# A helical minibinder on the strands and loop of a META domain

The surface covered by this binder was a patch of β-strands and an adjoining methionine-rich loop on a META domain-containing protein from Falsigemmobacter. It offered nonpolar side chains, exposed backbone and positively charged arginines.

Target sequence, possibly one domain of the protein: MLRPFLPAALLLTLALPGFAQTAPTAAPQAPAAPAAFGQTLSGAEWKVTRLTALSRIEGEAPGISFGKDARVSGSSGCNRYMGGYSQDGQSLTFTELAGTMMACPPQRMELEQQMLGALGQVKGFLITPGGALELYGDTGLLLRAER

Starting binder, 85 residues: MDERERRERLLDEIFKFLRFLQEISFRLVENGADPTLTAKNFFEFSSFYMDFFYKNFEIDEEDYERFARFQLEFFDFLLEESERN

In silico complex, binder last:
């Protein structure tokens, strides 16, 4: 019967290293792209034309409207959502999203899950010369939308 | 009282209660509560009552549409209030 003496006394302590507890790393700020001249996030609603996690979007396309005072709203394909966003140059994050909680057919629930999941991963954006919105996270392109 | 009548009575009582919560949520936002957080709390709470109804009674399309319209109407109000802030 050896043991647990050392571990037990030690385990009064116990925190794991603070790697997971470090302050968020500030994302590097990208300069505004010249090809996006005159284009902003605000304005007409962006209609999602592609979600990277899905082979295609069927039915009503999700939407994103960037409103006053850093507010965002739209349709996820099933429910409607609202919340905030933070923009600094080409850095973009969505915050505190809340929405209706209706049940839809499985295909629309999957669309909602992937849409809201993508929004939660966004870290930056680009507006293409053709005027399309592209949202990026750590894995690359998350979604593309048009207005 | 038959099953259909008991079911309709419960549904009516649930909606009366949800409308009461809706009025409270409206007053909270008028008094400075954050509309997004208020929306989150209200819709999570109303979803709880919808789930309770669904687990105890068979739902038909009309009941689903009634809950959907109720949620969307209040969502539009909260969105409008959030854009004022």
């Amino acid at each position: 019967m050896l043991r647990p003496f050392l571990p037990a006394a030690l385990l009064l302590t116990l925190a794991l290293p603070g790697f997971a507890q470090t302050a968020p790393t500030a994302a590097p700020q990208a300069p505004a792209a010249p090809a996006a001249f005159g284009q902003t996030l605000s304005g007409a609603e962006w209609k999602v034309t592609r979600l990277t996690a899905l082979s295609r979007i069927e039915g009503e396309a999700p939407g994103i409207s960037f409103g006053k005072d850093a507010r965002v709203s739209g349709s996820s394909g099933c429910n409607r959502y609202m919340g905030g966003y933070s923009q600094d140059g080409q850095s973009l994050t969505f915050t505190e999203l809340a929405g209706t909680m209706m049940a839809c057919p499985p295909q629309r629930m999957e669309l909602e899950q992937q849409m809201l999941g993508a929004l939660g991963q966004v870290k930056g954006f680009l507006i293409t010369p053709g005027g399309a919105l592209e949202l990026y996270g750590d894995t690359g392109l998350l979604l593309r939308a048009e207005r | 009282m038959d099953e259909r009548e008991r079911r309709e009575r419960l549904l009516d009582e649930i909606f009366k209660f949800l409308r009461f919560l809706q009025e409270i949520s409206f007053r909270l936002v008028e008094n400075g509560a954050d509309p997004t957080l208020t929306a989150k709390n209200f819709f999570e709470f109303s979803s709880f009552y919808m789930d309770f109804f669904y687990k105890n009674f068979e739902i038909d399309e009309e009941d689903y549409e009634r809950f959907a319209r109720f949620q969307l109407e209040f969502f539009d109000f909260l969105l409008e209030e959030s854009e004022r802030n």

Helix 2 of the binder laid F43 and S47 against the target's G99–M101 stretch. Helix 3 ran from target M102 and A103 across to the strands, where binder F75 lay over R80, Y81 and M82.

Every structure and every statement about binding here came from computation, with no experimental measurement behind it. Each mutant was made from the best design so far, called the reference, and its mutations were kept only if it improved on that design.

## Along the loop and the neighbouring strands

The combination A39K, Q71M and N85K was predicted to destabilize the complex greatly. Binder Q71 had rested against target T100 and hydrogen-bonded to the backbone of M101, while binder A39 and N85 only grazed the target. Methionine lacks glutamine's amide, so losing that bond was a plausible cause, but the mutant had no reliable pose and no mutation was isolated.

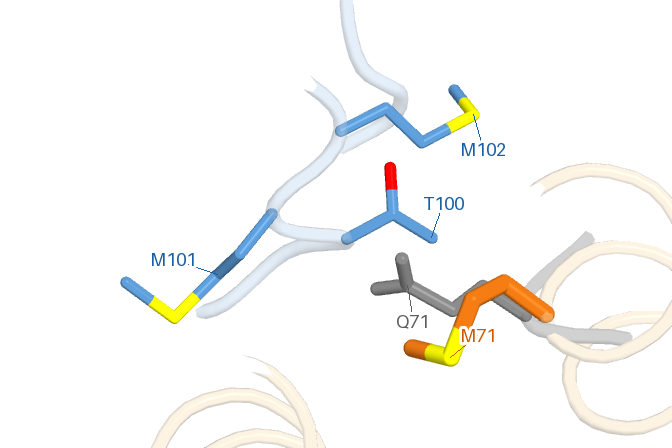
Q71M laid onto the reference pose near target T100, M101 and M102, with the old side chain gray, the new one orange and target residues blue. Each close-up shows one of several predicted models, with close polar atoms joined by dashes; some don't hold up in repeat predictions, and the text doesn't count them.

A39F, E44M and S47N together were predicted to destabilize the complex. Binder A39 had skimmed target M82 and A98, E44 had brushed target M101, and S47 had sat against it. The new contacts could not be placed with confidence. Larger side chains at 39 and 47 may have crowded helix 2 away from the loop.

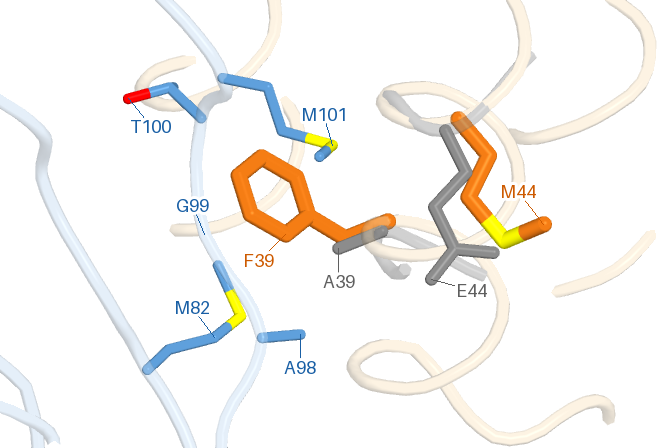
A39F and E44M laid onto the reference pose, with target M82 and A98–M101.

T36I, L72N and S82E were predicted to stabilize the complex, and this mutant became the reference. At binder position 36, a hydrogen bond to target R71 gave way to packing against M82, G83 and E96. Target R71, scarcely reached by the old serine, now lay against binder E82 and formed a salt bridge with it. Binder N72 hydrogen-bonded to target R80, where leucine had leaned on R80 and M102.

The pose also shifted, bringing binder F67 onto target M102 and taking binder L79 off target S73. Pairing a nonpolar side chain with methionine and polar ones with the arginines probably suited the surface better, although the credit could not be divided.

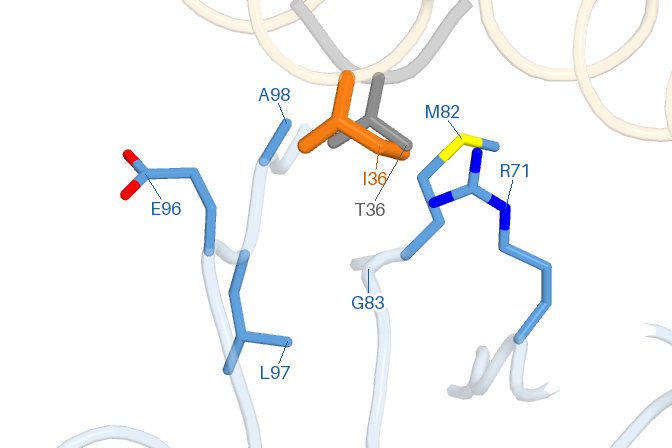
T36I with target R71, M82, G83 and E96–A98.

A large destabilization was predicted for Y64F, Q71N and D76S. Binder Y64 and Q71 had both touched target M102 and hydrogen-bonded to the backbone at A103 and M101, respectively, while binder D76 formed a salt bridge with target R80. The mutations removed a hydroxyl, shortened an amide's reach and deleted a charge. Any of these might explain why no dependable pose emerged.

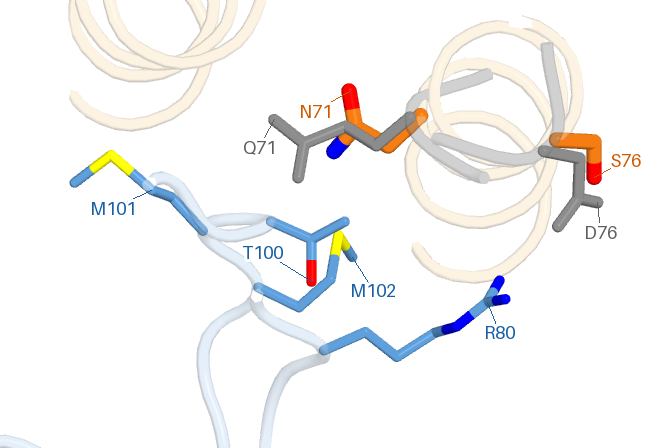
Q71N and D76S laid onto the reference pose, with target R80 and T100–M102.

## Around target M82 and G99–M101

L79K alone was predicted to destabilize the complex severely. Binder L79 had made a nonpolar contact with target M82, and the lysine mutant had no well-defined pose. A positive charge was probably costly beside a methionine, on a face already bearing arginines.

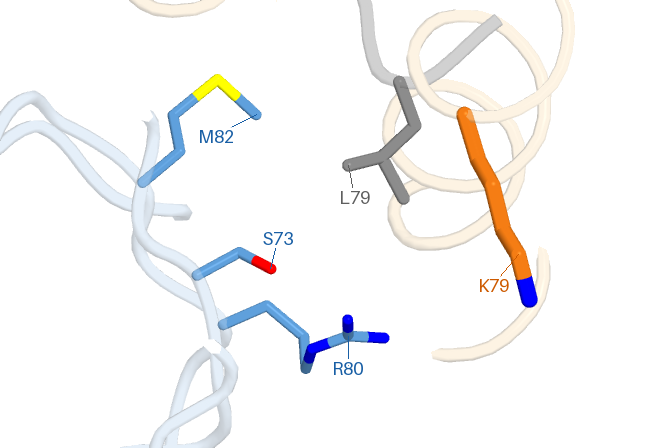
L79K with target S73, R80 and M82.

For F43I, the prediction was a far less stable complex. The ring of binder F43 had covered target G99, T100 and M101, where glycine leaves the backbone accessible to a flat group. Shorter, branched isoleucine presumably could not cover that stretch, and the binder's placement became uncertain.

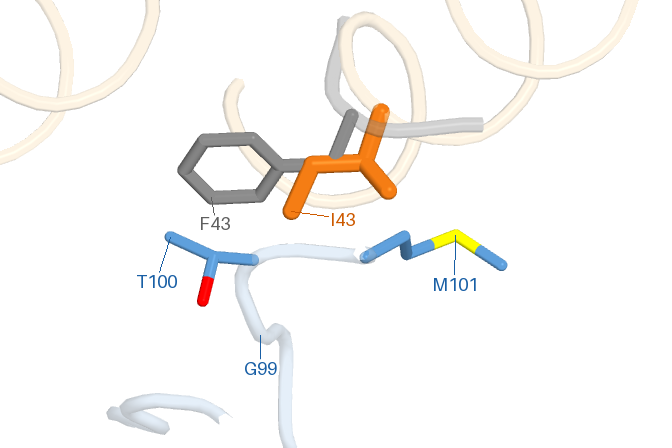
F43I laid onto the reference pose over target G99, T100 and M101.

I36W was predicted to destabilize the complex sharply. Binder I36 had fitted against target M82, G83 and E96, whereas tryptophan yielded no trustworthy arrangement. Since both threonine and isoleucine had been accommodated, the likely problem was the bulk of the indole.

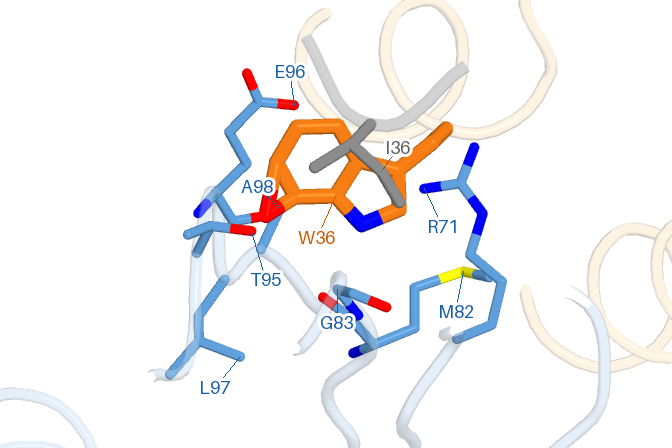
I36W with target R71, M82, G83 and T95–A98.

L79F brought a large predicted loss of stability. It replaced the leucine on target M82 with another hydrophobic residue, yet no convincing pose remained. Taken with the lysine result, this suggested that binder position 79 depended on shape as well as nonpolar character.

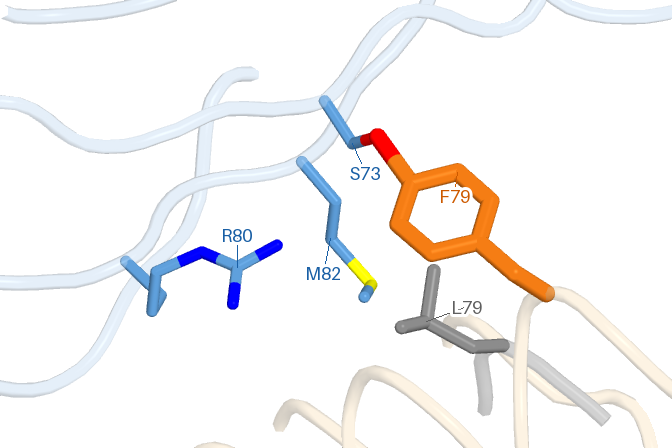
L79F with target S73, R80 and M82.

Combining A39T, F67Y and L79F was also predicted to destabilize the complex greatly. Binder A39 had lain at the edge of target A98, with F67 on target M102 and L79 on target M82. The mutant could not be placed reliably. Because L79F had been damaging alone, the result showed only that the other mutations did not rescue it.

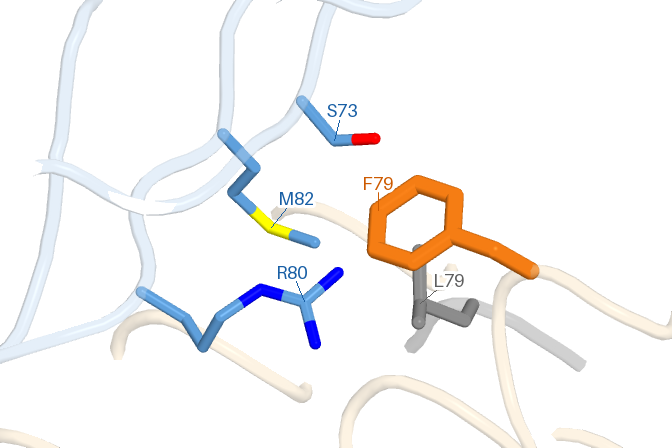
L79F in the triple mutant, with target S73, R80 and M82.

With A39I, F67Y and D76E, the complex was predicted to be much less stable, and its geometry was unresolved. Isoleucine added bulk near target A98, tyrosine added a hydroxyl to the ring that had met target M102, and glutamate lengthened the acid that had paired with target R80. Crowding or a misplaced polar group could have been responsible.

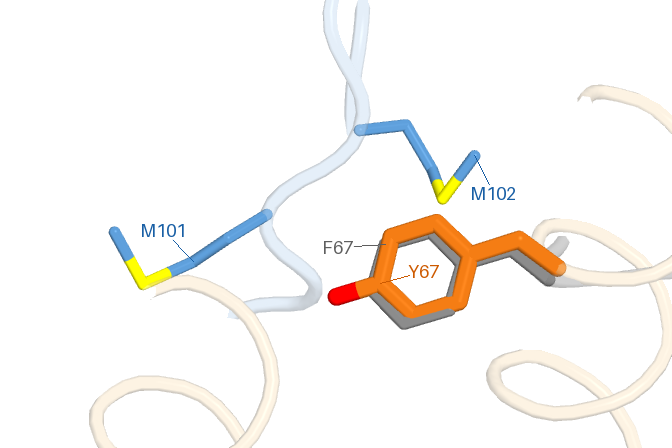
F67Y laid onto the reference pose beside target M101 and M102.

S47N, L79A and E83D were predicted to destabilize the complex strongly. Binder S47 had contacted target M101 and L79 had contacted target M82, while E83 hardly reached target K68. No credible pose survived. Alanine may have been too small for position 79, though S47N had also appeared in an earlier unfavourable mutant.

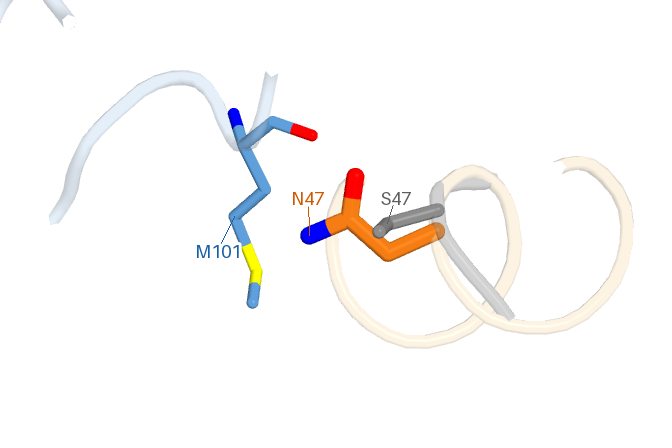
S47N laid onto the reference pose beside target M101.

The truncation F43A was predicted to destabilize the complex severely. Only a methyl group remained of the ring that had spanned target G99–M101, and the pose was again uncertain. As neither alanine nor isoleucine could substitute, a broad aromatic face appeared to matter here.

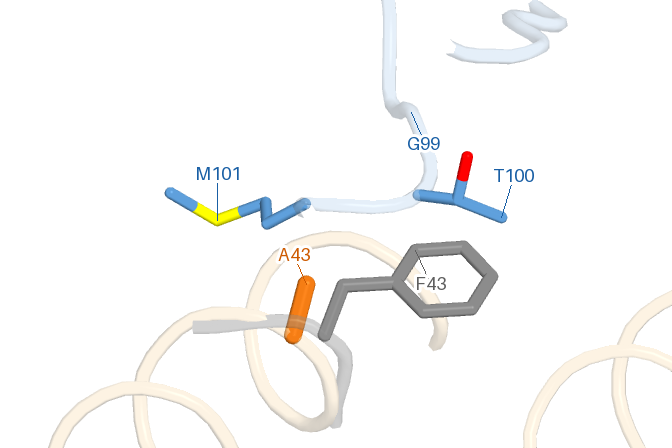
F43A laid onto the reference pose over target G99, T100 and M101.

F75D led to a large predicted destabilization. Binder F75 had bridged the target's strand residues R80, Y81 and M82 and its loop residue T100. Aspartate gave no secure pose despite the nearby arginine, probably because it removed central packing and put a charge where water had little access.

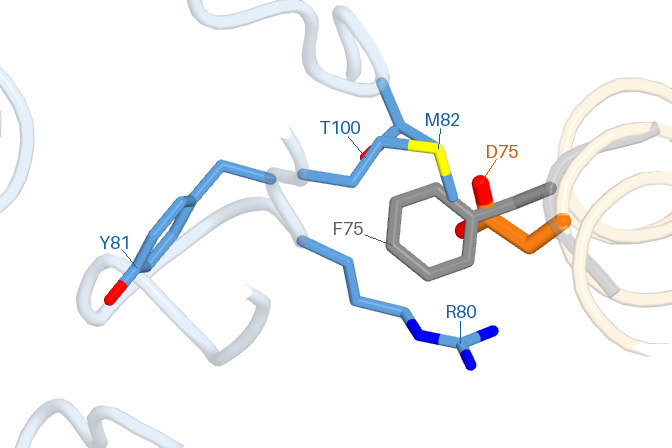
F75D laid onto the reference pose, with target R80, Y81, M82 and T100.

## Beside target M102 and E96

A68I was predicted to destabilize the complex. Isoleucine touched target M102 as alanine had, but binder F67 lost its contact with that methionine. A side chain branching close to the helix backbone may have disturbed the neighbouring packing.

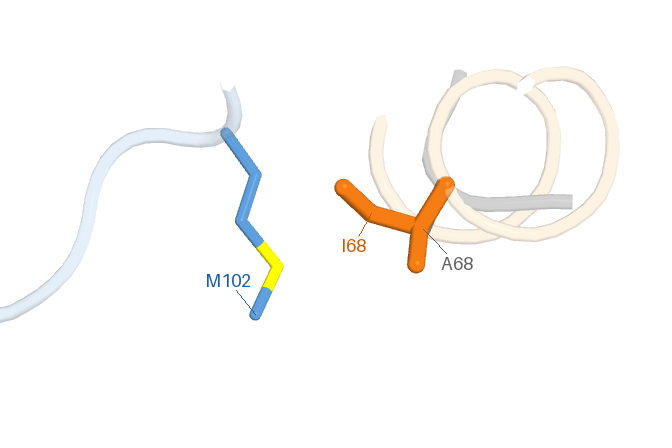
A68I against target M102.

K40R left the predicted stability essentially unchanged and was not kept. Binder K40 had lain against target E96 and A98 and formed a salt bridge with E96. Arginine retained the bridge and the A98 contact, suggesting that either long, positive side chain could serve.

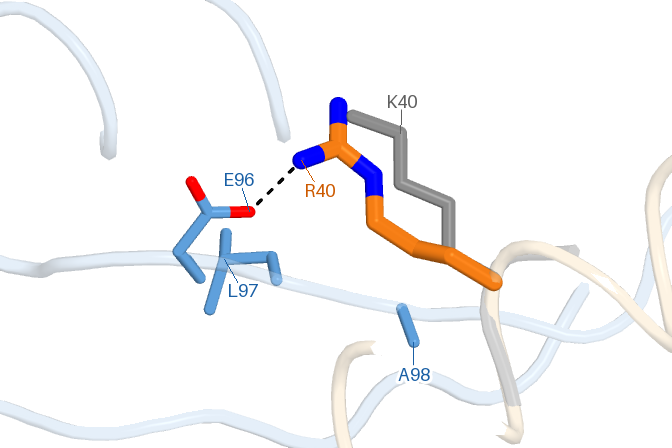
K40R with target E96, L97 and A98.

A68F was predicted neither to stabilize nor to destabilize the complex appreciably, so alanine stayed. The ring maintained contact with target M102, and binder M50 also reached that residue. Size alone therefore seemed not to explain the isoleucine result, and additional contact did not guarantee a gain.

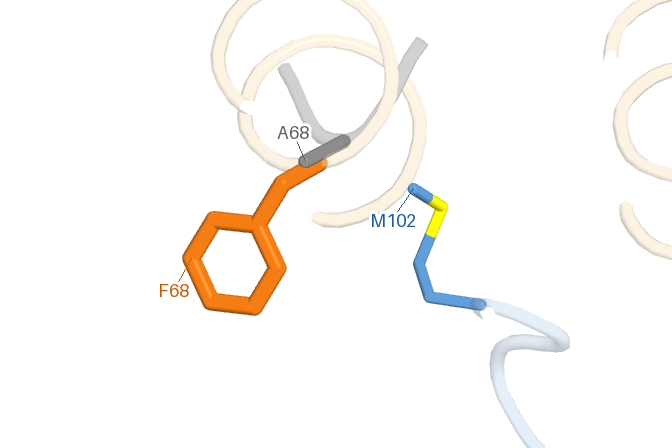
A68F against target M102.

## The rim of the interface and the helices behind it

F26K was predicted to stabilize the complex and was carried into the reference. Neither phenylalanine nor lysine at this position in binder helix 1 made a persistent target contact, so the contacts did not explain the gain. An effect on the binder's own fold or surface was possible.

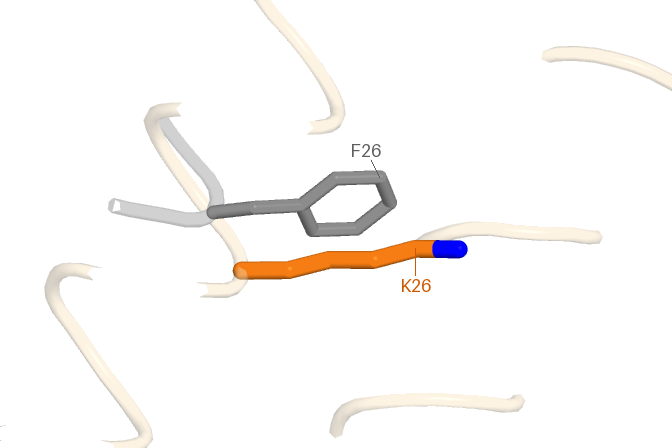
F26K, with no target residue close enough to be drawn.

M50Q made little difference to predicted stability and was not retained. Neither side chain at this helix 2 position touched the target consistently. The mutant was modelled in a different pose, however, so the similar outcome did not establish that the two residues were interchangeable.

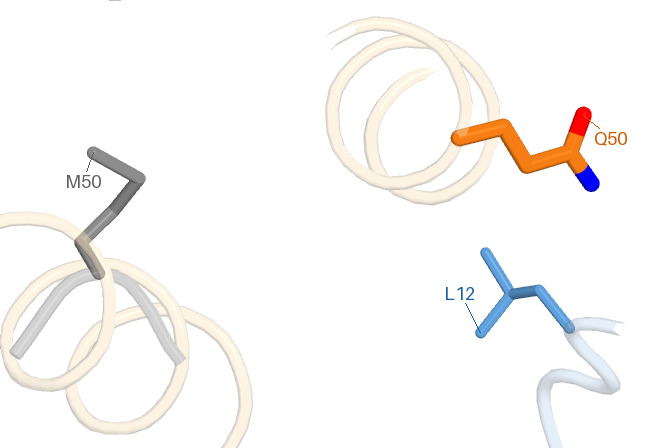
M50Q with the reference binder laid onto the new pose, near target L12.

P35L, D60S and F70I were predicted to stabilize the complex greatly, and all were kept. Binder P35 had just brushed target R71, and L35 made similarly slight contact with target M82. Binder positions 60, in a loop, and 70, in helix 3, had no lasting target contact before or after. Elsewhere, binder M50 settled against target M102. These modest changes did not account for the size of the gain. Replacing proline or repacking the helices may have presented the binding face better, but no mutation was tested alone.

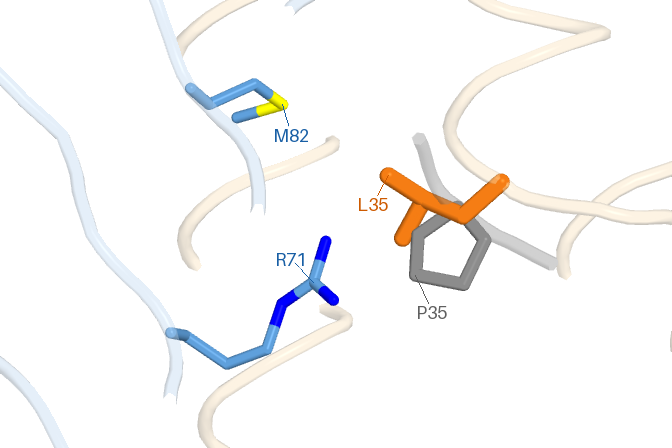
P35L with target R71 and M82.

## The interface as a whole

That mutant was the best design overall, with a confidently modelled interface and a complex predicted to be far more stable than the starting one. It carried F26K, P35L, T36I, D60S, F70I, L72N and S82E.

Final binder: MDERERRERLLDEIFKFLRFLQEISKRLVENGADLILTAKNFFEFSSFYMDFFYKNFEISEEDYERFARIQNEFFDFLLEEEERN

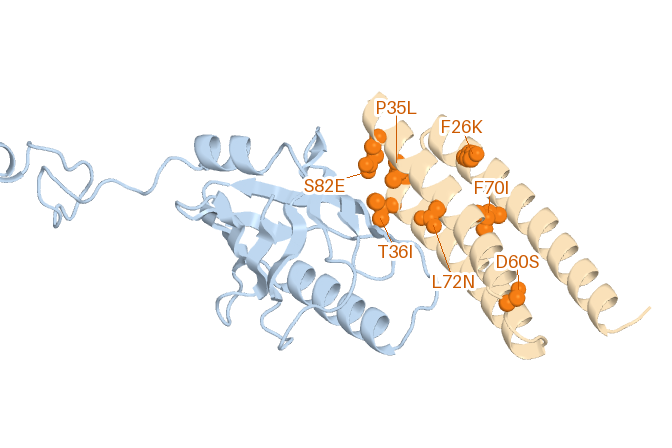
The whole final complex, with the target pale blue, the binder pale orange and side chains that differ from the start as orange spheres.

The predictions favoured an aromatic centre, with binder F43 over target G99–M101 and binder F75 between strand and loop. Beside target M82, they favoured medium-sized aliphatic side chains, the binder's I36 and L79, joined in the final model by L78. Single mutations supported the importance of positions 36, 43, 75 and 79. Target M102 was enclosed by binder M50, Y64, F67, A68 and Q71.

Around this centre, the favoured designs matched the target's polar groups. Binder Y64 and Q71 hydrogen-bonded to the loop backbone, N72 and D76 engaged target R80, and E82 paired with target R71, although these positions were only mutated in combinations. Either lysine or arginine at binder position 40 suited target E96.

The predictions argued against removing either central ring, placing tryptophan at 36, putting lysine or phenylalanine at 79, or using β-branched isoleucine at 68. They also favoured some changes at binder positions with little or no target contact, made while the central packing and its polar partners stayed intact.